Q: What surface of the target does this binder cover?

A: A mostly hydrophobic, helical patch on a DUF4870 domain-containing protein from a Chloroflexota bacterium. The 68-residue minibinder lays its first two helices against it. All structures and binding outcomes here are computed, not measured.

Q: The target sequence is: MENKSELIEQLQSLIAIKILHAIALSFSFLYGPLTGLAWIIICLKNKKFEWDASTNTINFTALVVFLVLVWTKRLLDKKIETIKSKLAG

The starting binder is: SEEAKEFIERPVDFYIAGVAANPDGNLEHRIAITEILIFFAEGLGLEEKVEELKKLLEKLEEKLEEQQ

Computed backbone of the complex, before any changes:
Amino acid sequence: MENKSELIEQLQSLIAIKILHAIALSFSFLYGPLTGLAWIIICLKNKKFEWDASTNTINFTALVVFLVLVWTKRLLDKKIETIKSKLAG
Amino acid sequence: SEEAKEFIERPVDFYIAGVAANPDGNLEHRIAITEILIFFAEGLGLEEKVEELKKLLEKLEEKLEEQQ
Repeated sequence: MENKSELIEQLQSLIAIKILHAIALSFSFLYGPLTGLAWIIICLKNKKFEWDASTNTINFTALVVFLVLVWTKRLLDKKIETIKSKLAG
Repeated sequence: SEEAKEFIERPVDFYIAGVAANPDGNLEHRIAITEILIFFAEGLGLEEKVEELKKLLEKLEEKLEEQQ
């Protein structure tokens, strides 16, 4: 069984990572799904699709990053809860 | 929910700061993004963010009219 000092140190490290993760998640939301939706709305209003390969690449990459960050958020939260549970018991 | 409010508030703050730092961006794209963010902020009851975003929207629409 890990001692409480080691668990507290792990928890502090995970909380710092969670903060950085949340910032990255916010930026990936803006450049991924939000930007993609805005582009779709503009294309529908103009009744034409004019595709820019570099813009599509950036948007698709940010969408993939967003989905990865959403998934890893769940893993990070589970790890944090596990350590909190060990400290309580 | 409080988690949904935090999820939307942070990107809104980053977006407004980004537009202020680089005011010469694509106006049509910025108008669309701002309208979408207003929709989310209104649904979540983020009244201060809605007010900030509506002021930004007015400025963006005014600037677009000047270009036309």

Call the best design so far the template. Does Phe14→Ser make it a weaker binder?

A: Yes, far weaker in the prediction. Phe14, on binder helix 1, rests against the target's Ile23, Ser26 and Phe27. Serine probably cannot fill that space, and the mutant has no reliable placement. The template stays.

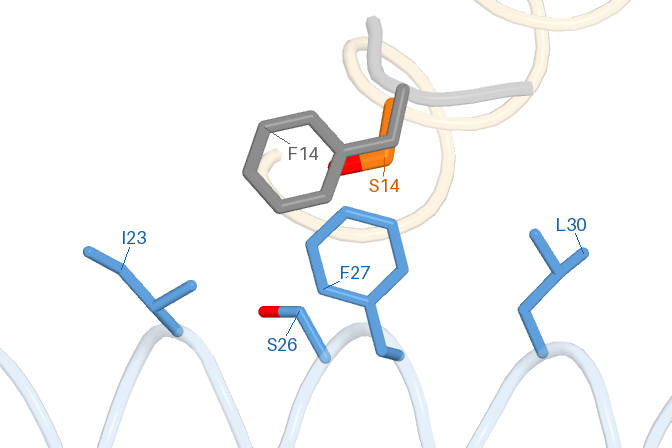
Phe14→Ser, with the old side chain gray, the new one orange, and target Ile23, Ser26, Phe27 and Leu30 blue. Only one of the repeated predictions is pictured each time, with dashes for its possible hydrogen bonds; a bond that most other predictions lack is treated as absent in the text.

Q: Is complex formation favoured or disfavoured by Ile8→Thr?

A: Strongly disfavoured, as modelled. Ile8, also on helix 1, touches target Phe29. The mutant's position is uncertain, but a smaller, more polar side chain plausibly suits that ring poorly.

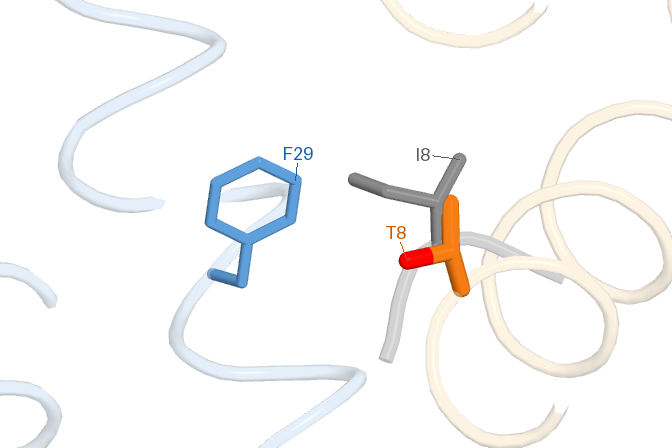
Ile8→Thr beside target Phe29, with the mutant laid onto the template's pose.

Q: Ile8→Leu + Tyr15→Thr: good idea or bad for binding?

A: Bad; predicted binding drops sharply. In the template, Ile8 meets target Phe29 and Tyr15 meets target Leu30. The mutant docks unconvincingly, and neither substitution can be blamed alone.

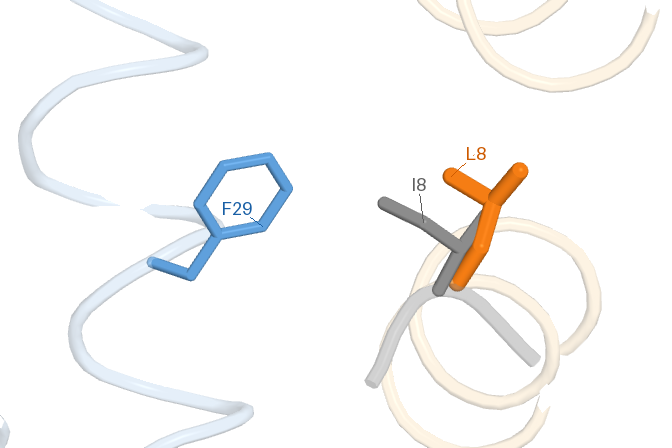
Ile8→Leu beside target Phe29.

Q: Does Glu28→Met weaken binding?

A: Yes, it is predicted to. Glu28, on binder helix 2, lies against target Ile42 and hydrogen-bonds to target Asn46. Methionine is a poor replacement for that polar partner, which may be why no dependable complex emerges.

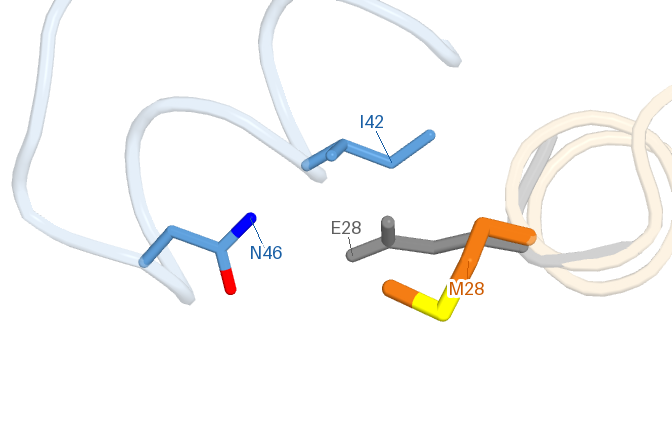
Glu28→Met near target Ile42 and Asn46.

Q: Does Phe14→Thr favour or disfavour the complex?

A: It heavily disfavours the computed complex, leaving the binder's placement unsettled. Like serine, threonine seems too small and polar to replace a ring spanning target Ile23, Ser26 and Phe27.

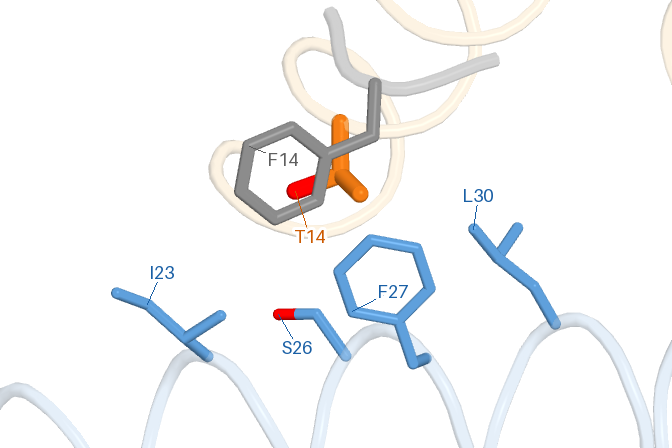
Phe14→Thr near target Ile23, Ser26, Phe27 and Leu30.

Q: Is Ile8→Met a good move or a bad one?

A: Good; expected affinity rises, and this becomes the template. Methionine keeps the contact with target Phe29, and its flexible, unbranched chain may fit the ring better. The contacts alone don't explain the gain: binder Phe7 actually loses target Phe66, and binder His29 loses target Thr35.

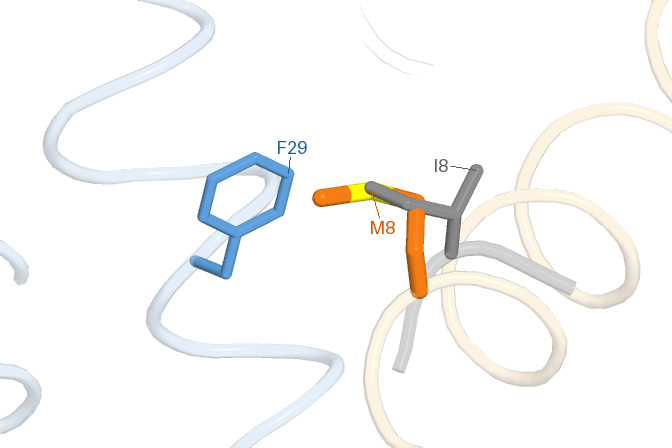
Ile8→Met beside target Phe29.

Q: Does Met8→Val + Glu28→Asp make that template a weaker binder?

A: Yes, much weaker by prediction, with no trustworthy arrangement. Both side chains shorten, so they may fall short of their target partners, Phe29 for position 8, and Ile42 and Asn46 for position 28. Their separate effects are unknown.

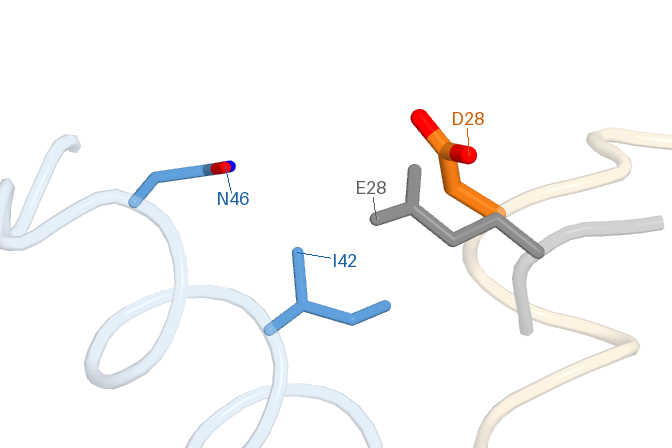
Glu28→Asp near target Ile42 and Asn46.

Q: Is association favoured or disfavoured by Arg10→Phe + Glu28→Asn?

A: Greatly disfavoured in the model. Arg10, on helix 1, lies along target Ala22 and Ser26, while Glu28 reaches target Ile42 and Asn46. Two long, charged side chains go at once, and with the docking uncertain, either could be responsible.

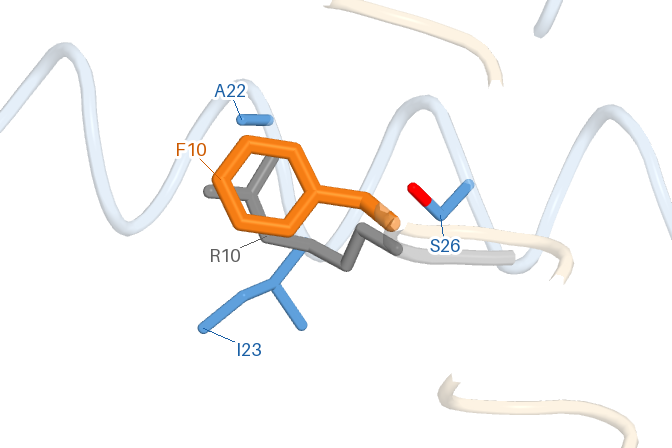
Arg10→Phe near target Ala22, Ile23 and Ser26.

Q: And Leu37→Ala, good or bad for binding?

A: Bad; computed binding falls steeply. Leu37, on helix 2, sits against target Leu34. The mutant finds no clear position, perhaps because alanine removes most of that hydrophobic contact.

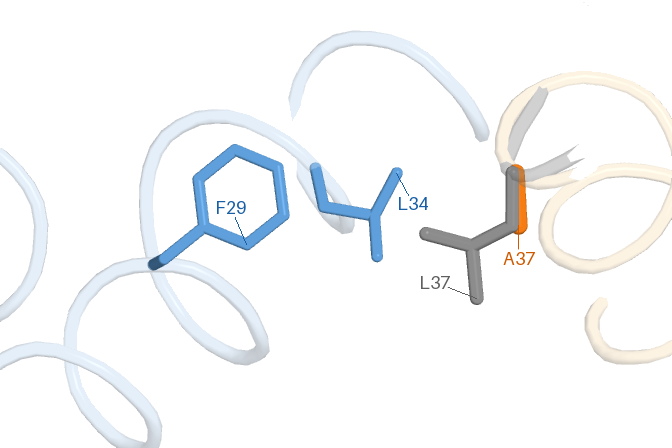
Leu37→Ala near target Phe29 and Leu34, with the mutant laid onto the template's pose.

Q: Is the binder weaker with Glu28→Phe?

A: Yes, it is expected to be far weaker, and its placement is doubtful. A ring could in principle cover target Ile42, but it adds bulk and cannot reproduce glutamate's hydrogen bond to target Asn46.

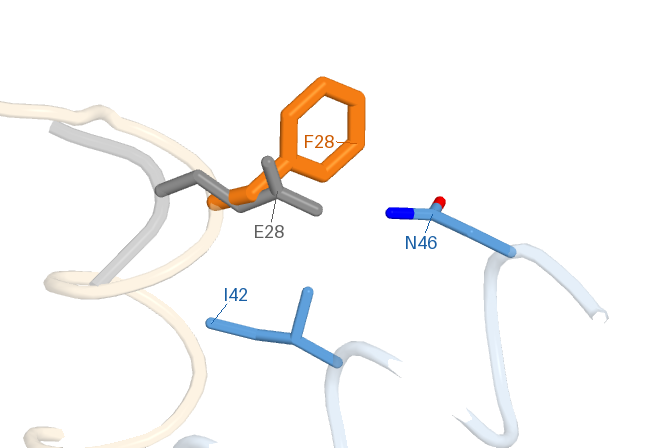
Glu28→Phe near target Ile42 and Asn46.

Q: Does Glu28→Ile favour or disfavour complex formation?

A: The prediction strongly disfavours it, again without a settled complex. Methionine, phenylalanine and isoleucine all lose here, suggesting that the site beside target Ile42 and Asn46 needs more than hydrophobic contact. The template still carries only Ile8→Met.

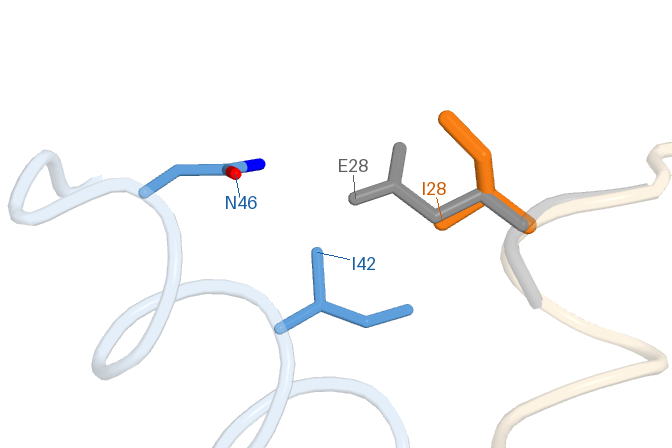
Glu28→Ile near target Ile42 and Asn46, with the mutant laid onto the template's pose.

Q: Ile33→Lys: good idea or bad?

A: Good; predicted affinity rises greatly, making this the template. Ile33, on helix 2, touches only target Leu34. Lysine keeps that contact and adds target Thr35, while binder Leu37 gains target Phe29. Its long carbon chain probably covers the leucine while its amine extends toward more polar surroundings.

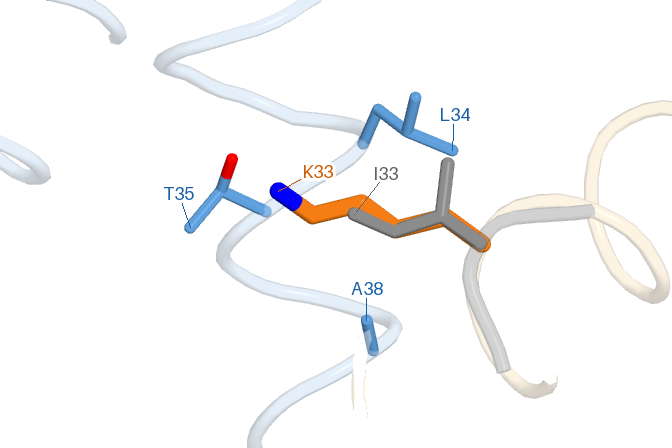
Ile33→Lys near target Leu34, Thr35 and Ala38.

Q: Does Arg10→Asn weaken binding?

A: No, modelled binding is about the same. The shorter asparagine only grazes target Ala22 and Ser26, where arginine lies against both, so that packing seems to contribute little. The template keeps arginine.

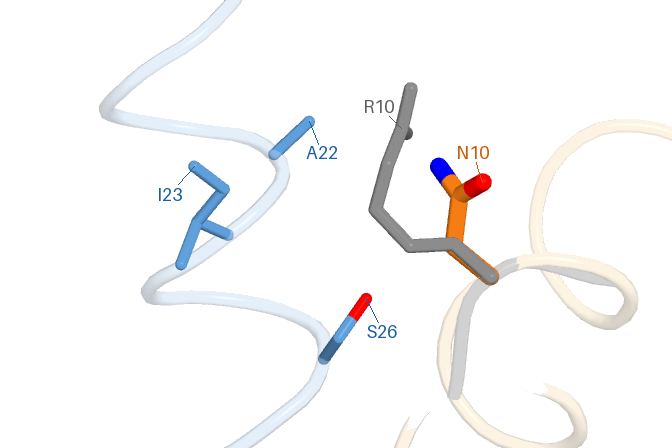
Arg10→Asn near target Ala22, Ile23 and Ser26.

Q: Is the complex favoured or disfavoured by Glu3→Asp + Pro11→Ser?

A: Favoured, by prediction, and both helix 1 substitutions join the template. Glu3 pairs with target Lys73 in the starting design but by now has no stable partner. Asp3 makes that salt bridge, though near the like charge of target Asp77.

Pro11 touches target Ser26, Phe29 and Leu30; Ser11 hydrogen-bonds to Ser26, keeps Phe29 and gives up Leu30. Binder Phe7 also regains target Phe66, and binder Arg10 gains hydrogen bonds to the target's Ser26 and Ala22 backbone. Removing proline may relax the helix, but neither substitution can take sole credit.

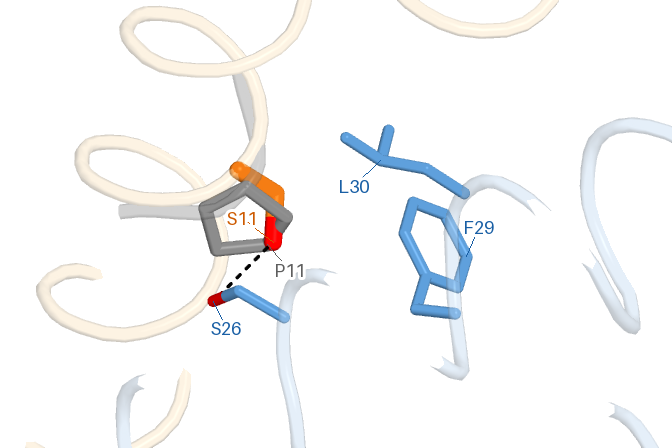
Pro11→Ser near target Ser26, Phe29 and Leu30.

Q: Does Phe14→Trp + Tyr15→Ile give a weaker binder?

A: Yes, weaker as computed, so the template stands. Trp14 keeps phenylalanine's partners and adds target Leu30; Ile15 keeps Leu30 and adds target Leu34. Binder Asp3 gains a salt bridge to target Lys18 and leans on target Lys73, and binder Glu35 pairs with target Lys45. However, Met8 loses target Phe29. That loss may outweigh the additions, though which substitution causes it is unclear.

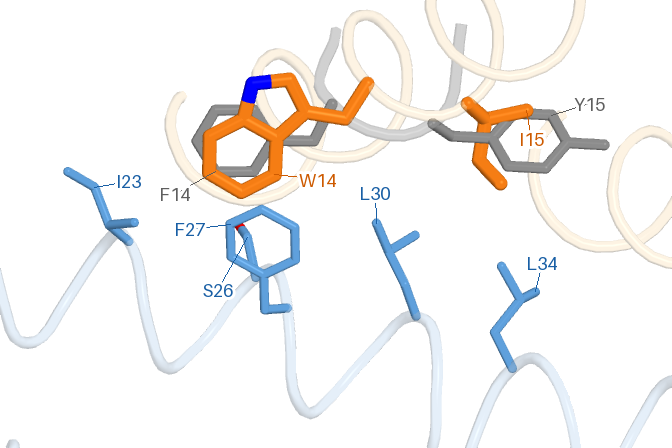
Phe14→Trp + Tyr15→Ile near target Ile23, Ser26, Phe27, Leu30 and Leu34.

Q: Asn26→Gly + Glu65→Ala in the binder: good or bad?

A: Neither, really; predicted binding holds about steady. Position 26 is in a loop and position 65 on helix 3, and neither engages the target consistently before or after. The template is unchanged.

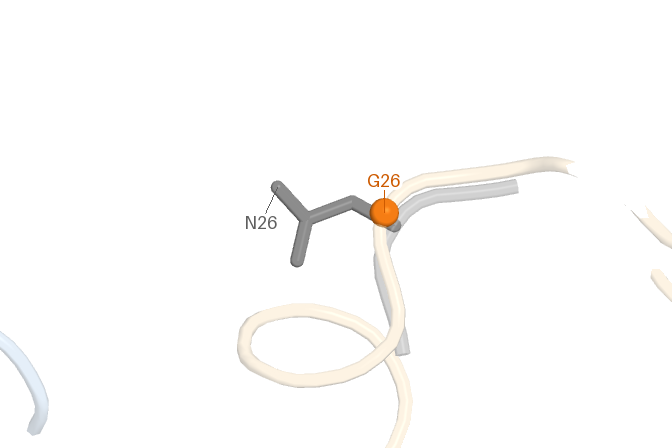
Asn26→Gly in the binder, with no target residue close enough to draw.

Q: Which design comes out best overall?

A: The one carrying Glu3→Asp + Ile8→Met + Pro11→Ser + Ile33→Lys. It is predicted to bind far better than the start, with a confidently modelled interface.

Its sequence is: SEDAKEFMERSVDFYIAGVAANPDGNLEHRIAKTEILIFFAEGLGLEEKVEELKKLLEKLEEKLEEQQ

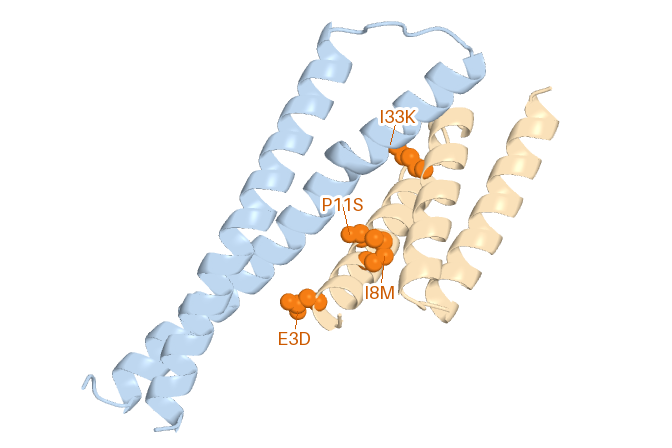
The final complex, with the target pale blue, the binder pale orange, and side chains that differ from the start as orange spheres.

Q: So what does this target want from a binder?

A: The predictions favour a hydrophobic core with well-placed polar partners. Target Phe29 is central, surrounded by binder Phe7, Met8, Ser11, Leu37 and Phe40. Methionine does best among the residues tried at binder position 8. Binder Phe14 covers target Ile23 and Phe27, Tyr15 covers target Leu30, and Ile36 and Leu37 share target Leu34.

Around that core, they favour lysine at binder position 33, which hydrogen-bonds to target Thr35 in the final design, and Asp3 together with Ser11, facing target Lys73 and Ser26. They also favour keeping Glu28, although its hydrogen bond to target Asn46 is absent from the final complex, so the reason remains uncertain.

They argue against small polar residues at binder position 14, threonine at 8, alanine at 37 and hydrophobic replacements at 28, and suggest caution about adding contacts at the expense of those on target Phe29.